Designing a minibinder for a bacterial plasmid stabilization protein

How does a binder grip a surface where oily side chains lie among charged ones? This site on a bacterial plasmid stabilization protein mixes leucine, valine and methionine with arginine, lysine and glutamate, across helices and an exposed strand. Covering nonpolar groups is generally favorable, while burying a charge or a backbone group without a partner is costly.

The target sequence: MKVRLEMTRPALKDLARLDRITRERVVAALERLTQHPETVDLKKLEGTTDIWRYRVGDWRVILRFDREKGILYVLHVKHRREAYRG

The starting design, a helical minibinder of 92 residues: RKRRAIQAFSLAFYLKAADLGEEFSDEILAIAREFVRVFEESKNKEEFAKKFDEVKEKFFKRFGKVLKKEQIEEYRKFFKKHREELAKEFEQ

The predicted pose of the binder on its target:
Amino acid sequence: MKVRLEMTRPALKDLARLDRITRERVVAALERLTQHPETVDLKKLEGTTDIWRYRVGDWRVILRFDREKGILYVLHVKHRREAYRG
Amino acid sequence: RKRRAIQAFSLAFYLKAADLGEEFSDEILAIAREFVRVFEESKNKEEFAKKFDEVKEKFFKRFGKVLKKEQIEEYRKFFKKHREELAKEFEQ
């Protein structure tokens, strides 16, 4: 089933802080997530009902899935050292 | 179909506009959402093209003075390309 991706203000600010090469890589990964979600390294965070982590190299895209609306909200893009270590 | 086209545009716009700086994130997000609304709400190709260009002009009115000449040219090509691609969705 197809999911809608929504950018949030904090995530866009995170994206703007990345260097250009990393930003391009993250955006390409987000595109891949929207087109082929079964092919991506997506893991639901333990202890949450709706928070997901998408691993993109050394970076982690933090998402919230609204199951009722079918929307993935992009919450943050963080370096693995800044995201909770799994 | 149409969701994929507008989703691809939005991500491309966010990627390109991120170079403006994080302090503009609220305005970039708002403009992107206007483009999405125009695409989703337009009845036909002609209305879409007109309203898309209105949002494009809002972008240049706000950011034209902070963009270098080369960047303005890059944005013009970007908006033309994506308007043409999105307009195809009204021909089906």

Every structure and outcome here is a model's prediction, and none is an experimental measurement. Each trial makes one or more substitutions in the baseline, which is the best design up to that point.

1. What happens with lysine in place of the binder's Arg3 and asparagine in place of Gln7, both in its first helix? The design is predicted to bind better and becomes the baseline. Gln7 hydrogen-bonds to the backbone of target Leu5, and the shorter Asn7 bonds to that of Val3 as well. Position 3 shifts from target Arg4 to Val3, and binder Arg33 gains a salt bridge with target Glu6. An amide suits exposed backbone, though neither substitution can be credited alone.

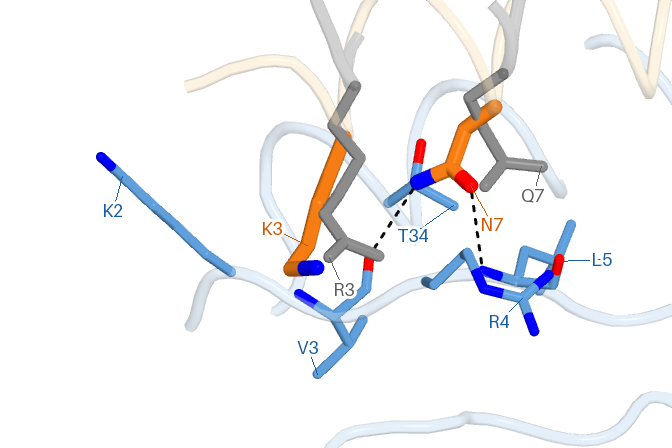
Asparagine in place of Gln7 and lysine in place of Arg3 near target Val3, Arg4 and Leu5, with old side chains gray, new ones orange and target residues blue. Throughout, dashed lines are the polar contacts of just the one model drawn; only those that persist from model to model count as bonds in the text.

2. How does the binder fare with valine in place of Lys3 and phenylalanine in place of Asn7? Predicted affinity falls sharply, and the baseline stays. The model cannot place this variant reliably, so its contacts are unknown. Phenylalanine's side chain cannot make the hydrogen bonds that Asn7 offers the target backbone, a plausible cause, but the valine may contribute.

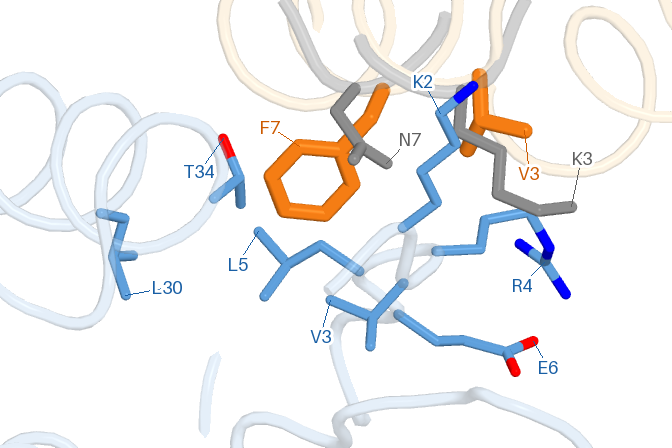
Phenylalanine in place of Asn7 and valine in place of Lys3, overlaid on the baseline's pose near target Val3, Arg4 and Leu5.

3. What does tryptophan in place of Glu40 do in the binder's second helix? By the model, the design is much less likely to bind, and it is set aside. Glu40 forms a salt bridge with target Arg4, whereas tryptophan only rests against that residue. Binder Lys3 also loses target Val3, and binder Arg33 loses its bridge to target Glu6. The bulky ring may disturb the fit along the strand.

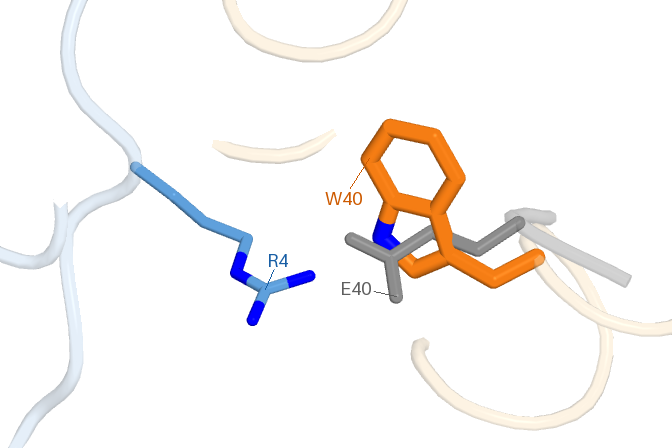
Tryptophan in place of Glu40, beside target Arg4.

4. And valine in place of Tyr14, in the first helix? This design is predicted to bind far worse, leaving the baseline unchanged. Valine still touches target Met7 and Leu12, as tyrosine does, but binder Arg33 loses its hydrogen bond to the Met7 backbone. The smaller side chain probably leaves this nonpolar patch underfilled, even with the same neighbors.

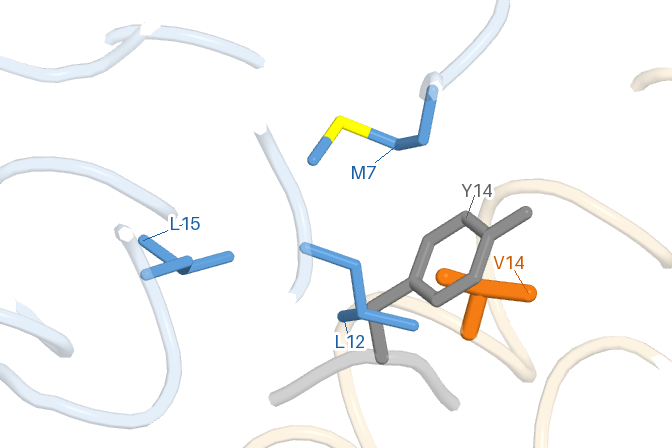
Valine in place of Tyr14, near target Met7, Leu12 and Leu15.

5. What follows from glutamine in place of the binder's Glu40? Predicted affinity holds about steady, and the baseline keeps glutamate. The salt bridge to target Arg4 gives way to a faint contact, while binder Ile6 comes against that arginine. The bridge thus seems dispensable, which suggests that the tryptophan in trial 3 suffers more from its bulk than from the missing charge.

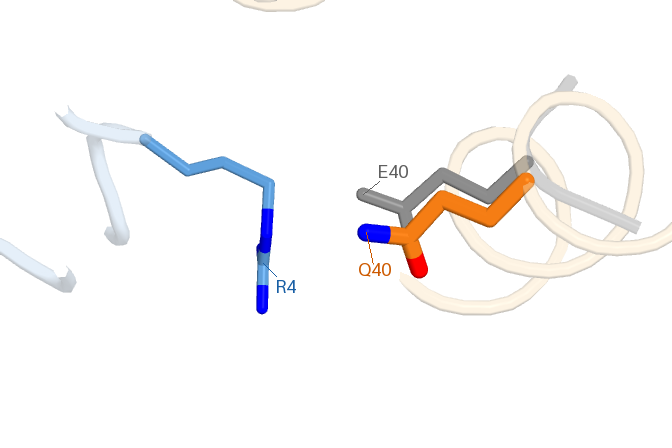
Glutamine in place of Glu40, beside target Arg4.

6. What about leucine in place of Ala18, late in the first helix? Predicted affinity rises, and this becomes the baseline. Alanine touches target Ala16 and Arg23, and leucine keeps both while reaching target Leu12 and Leu15. Binder Glu22 picks up target Ala16, although binder Ser25 loses target Lys13 and binder Ile28 draws back from Leu12. The longer side chain appears to fill nonpolar space that alanine leaves open.

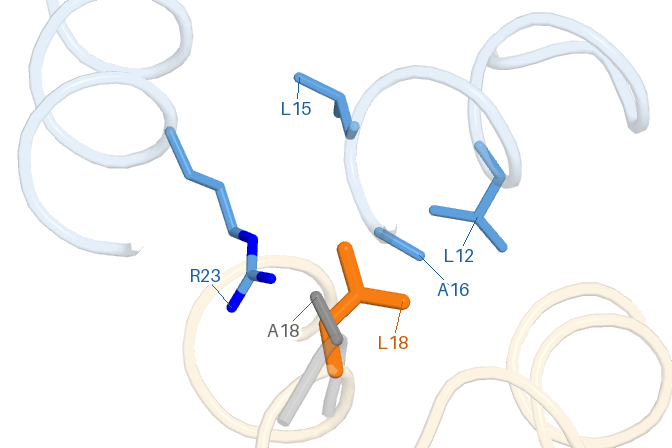
Leucine in place of Ala18, among target Leu12, Leu15, Ala16 and Arg23.

7. How do asparagine in place of Lys3 and serine in place of Ala8 affect the binder? It is predicted to bind about as well as before, so neither is kept. Lys3 lies against target Lys2 and Val3, whereas Asn3 hydrogen-bonds to the Lys2 backbone and touches Val3 and Arg4. Ser8 bonds to target Glu31, which alanine only grazes. These new bonds may do little more than replace bonds to water.

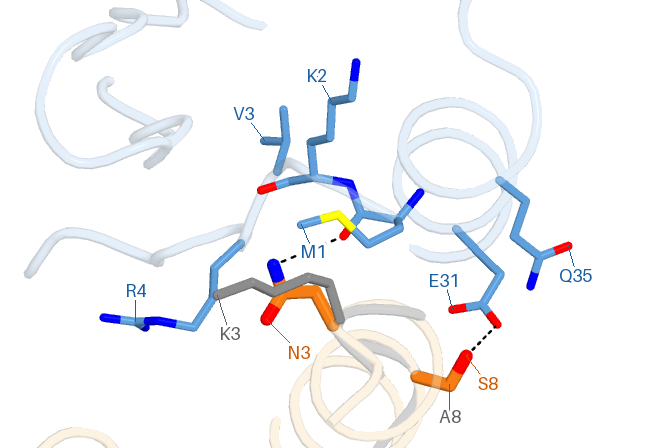
Asparagine in place of Lys3 and serine in place of Ala8, near target Lys2, Val3, Arg4 and Glu31.

8. What comes of glutamate in place of Arg76, in the binder's fourth helix? The model finds the design about as likely to bind, and the baseline stands. Neither side chain makes lasting contact with the target, which probably explains why reversing the charge matters so little.

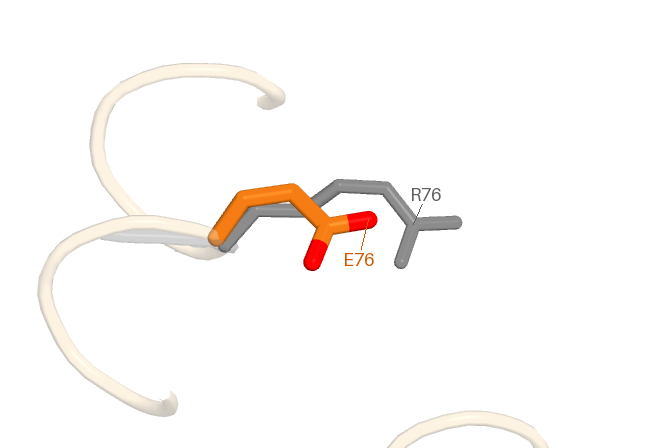
Glutamate in place of Arg76, with no target residue close enough to draw.

9. Where do methionine in place of the binder's Asn7 and tyrosine in place of Ser25, in its second helix, lead? Predicted affinity falls, and both are dropped. Met7 keeps contact with target Arg4, Leu5 and Thr34 but gives up the backbone hydrogen bonds. Tyr25 extends serine's contact with target Leu12 to Arg9 and Lys13, while binder Asp19 loses its salt bridge to target Arg20. The lost polar pairings may outweigh the added contact, and either substitution could be responsible.

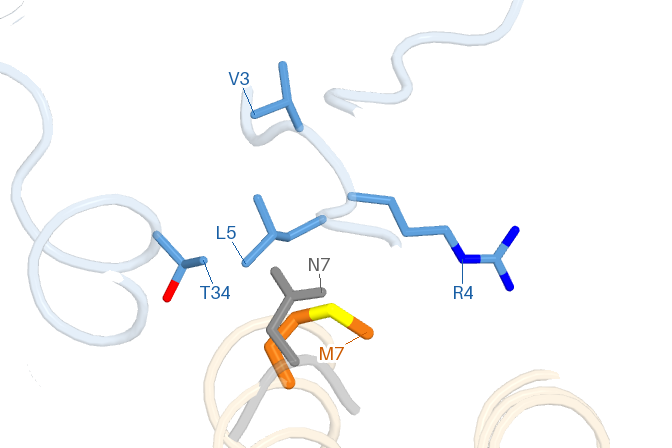
Methionine in place of Asn7, near target Val3, Arg4, Leu5 and Thr34.

10. How does the binder respond to valine in place of both Tyr14 and Glu40? It is far less likely to bind, by the model, and is not taken forward. No dependable complex emerges to show what becomes of the old contacts, Tyr14 with target Met7 and Leu12 and Glu40 with target Arg4. Valine at 14 is already very costly alone in trial 4, so this says little about valine at 40.

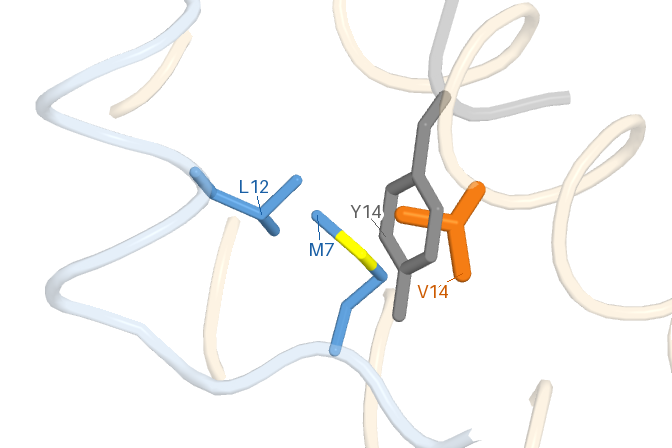
Valine in place of Tyr14, near target Met7 and Leu12.

11. What is the effect of phenylalanine in place of Leu11, midway along the first helix? Predicted affinity drops steeply, and leucine stays. Leu11 sits against target Leu5, Leu30 and Glu31, and the ring touches these along with Val27. The contacts alone do not explain the drop, though a broad, rigid ring may fit poorly in a space that suits leucine.

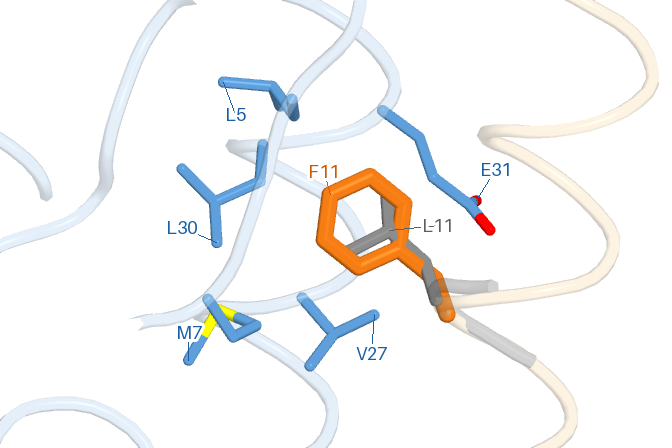
Phenylalanine in place of Leu11, among target Leu5, Val27, Leu30 and Glu31.

12. What if the binder has phenylalanine in place of Arg4 and glutamate in place of Ser25? It is predicted to bind much worse, and both are discarded. In the baseline, binder Arg4 touches target Gln35 and Ser25 touches target Leu12, but the variant's position is too uncertain to read. A charge beside a leucine could be unfavorable, as could a ring at a polar edge, and the trial cannot separate them.

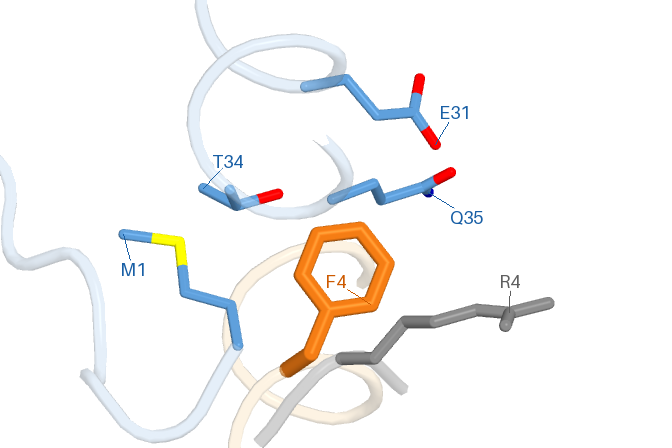
Phenylalanine in place of Arg4, overlaid on the baseline's pose near target Glu31, Thr34 and Gln35.

13. What do glutamine in place of Lys3 and tyrosine in place of Ile28 do to the binder? Predicted affinity falls a long way, so the baseline remains. Gln3 keeps target Lys2 but loses Val3. Ile28 skims target Leu12, while tyrosine finds no stable partner. Despite new contacts elsewhere, binder Tyr14 loses target Leu12, and binder Leu15 loses target Arg23 and Glu24. This suggests that the first helix shifts, though which substitution moves it is unclear.

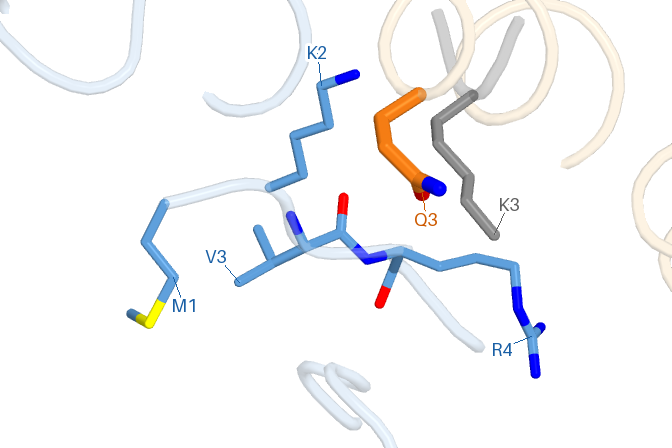
Glutamine in place of Lys3, near target Lys2, Val3 and Arg4.

14. How does threonine in place of Asp19, at the end of the first helix, turn out? The model makes binding far less likely, and aspartate is retained. Asp19 forms salt bridges with target Arg20 and Arg23, whereas neutral threonine only brushes Arg23. These neighboring arginines seem to need a negative partner.

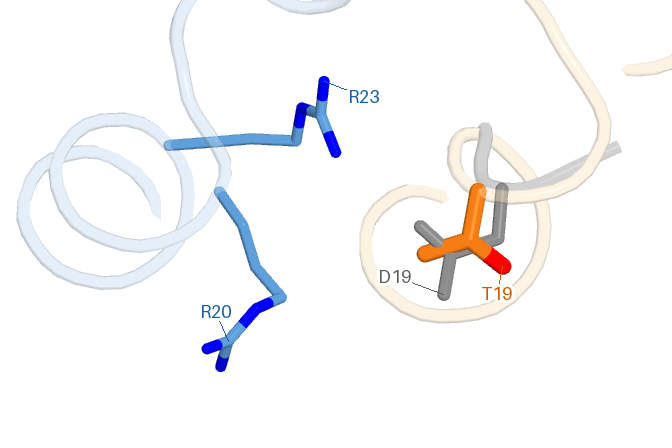
Threonine in place of Asp19, beside target Arg20 and Arg23.

15. What happens when the binder takes phenylalanine in place of Lys3, serine in place of Ala8 and valine in place of Ser25? It is predicted to bind better, and all three enter the baseline. Phe3 adds target Arg4 to lysine's contacts with Lys2 and Val3, Ser8 hydrogen-bonds to target Glu31, and Val25 touches target Lys13 as well as Leu12. Ser8 also appears in trial 7 without a gain, which hints that the added nonpolar surface helps, but no substitution is isolated.

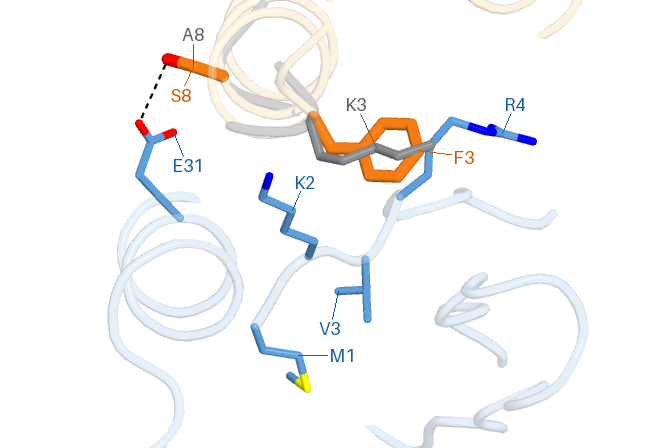
Phenylalanine in place of Lys3 and serine in place of Ala8, near target Lys2, Val3, Arg4 and Glu31.

16. What about arginine in place of Asp26 with isoleucine in place of Leu29, both in the second helix? This design is predicted to bind worse and is left behind. Arg26 still touches target Arg9, but a like charge replaces aspartate's salt bridge. Ile29 keeps leucine's contacts with target Arg9 and Leu12, and binder Arg33 gains contact with target Glu6. The charge reversal is the likelier cause, although isoleucine's shape could matter too.

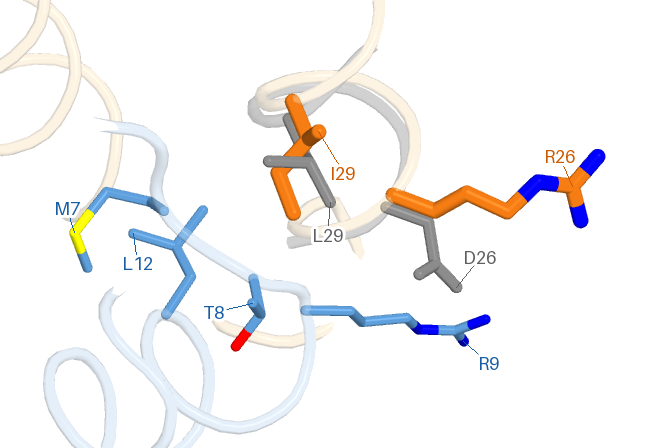
Isoleucine in place of Leu29 and arginine in place of Asp26, near target Arg9 and Leu12.

17. And tyrosine in place of the binder's Val25? Predicted affinity declines, so valine stays. Tyrosine keeps target Leu12 and Lys13 and reaches Ala16. Binder Glu22 meanwhile loses target Ala16 and Arg17, moving its salt bridge from Arg17 to Lys13. The ring may crowd this corner, which would also fit the result with Tyr25 in trial 9.

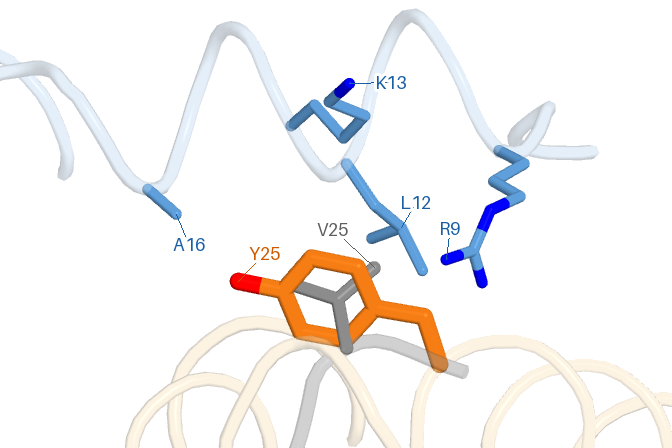
Tyrosine in place of Val25, near target Leu12, Lys13 and Ala16.

18. What does aspartate in place of Glu22 do in the loop between the first two helices? Predicted affinity is essentially unchanged, and the baseline keeps glutamate. Glu22 lies against target Ala16 and forms a salt bridge with Arg17, while the shorter aspartate retains only a light touch on Ala16. This bridge appears to contribute little, so its loss is unlikely to explain trial 17 by itself.

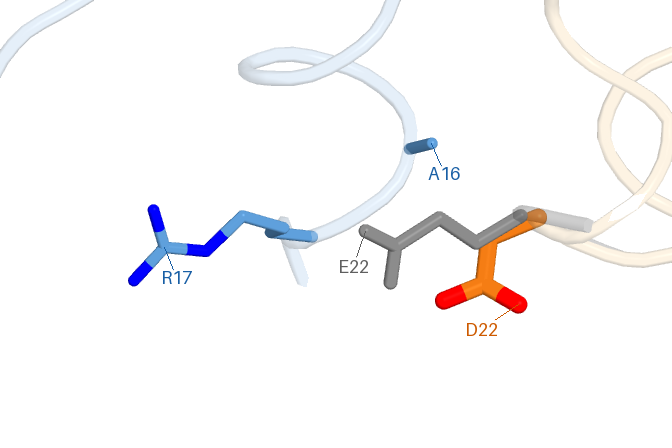
Aspartate in place of Glu22, near target Ala16 and Arg17.

The best design overall comes from trial 15. It differs from the start by Phe3, Asn7, Ser8, Leu18 and Val25, and is predicted to bind far better, with a confidently modelled interface.

The final sequence: RKFRAINSFSLAFYLKALDLGEEFVDEILAIAREFVRVFEESKNKEEFAKKFDEVKEKFFKRFGKVLKKEQIEEYRKFFKKHREELAKEFEQ

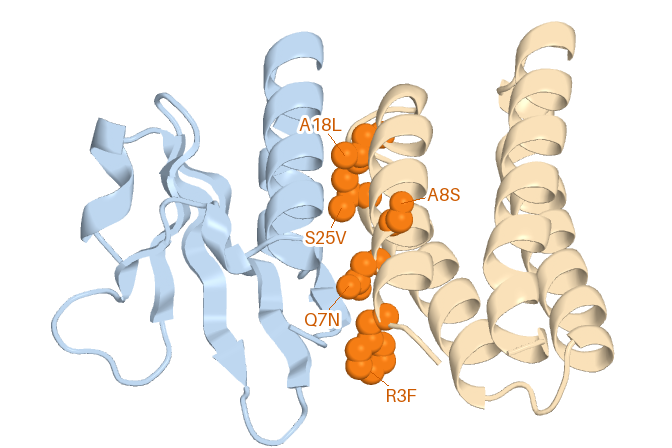
The whole final complex, with the target pale blue, the binder pale orange and side chains that differ from the start as orange spheres.

What does this target want from a binder? The predictions favor a first helix whose side chains match its nonpolar surface in size and shape: leucine at 11 against target Leu5 and Leu30, the large ring of Tyr14 over target Met7 and Leu12, and leucine at 18 reaching target Leu12 and Leu15. They favor an acid at binder position 19 for target Arg20 and Arg23, and probably another at 26 for target Arg9. Asparagine at 7, bonding to the target backbone, also looks preferable, as does the combination of Phe3, Ser8 and Val25, though these are tested only in groups.

The salt bridges from binder positions 22 and 40 appear optional. The predictions argue against large rings at 11, 25 and 40, against shrinking Tyr14 to valine, and against removing the charge at 19. Touching more of the target is no assurance of higher predicted affinity, because each side chain also has to fit its space and suit its neighbors.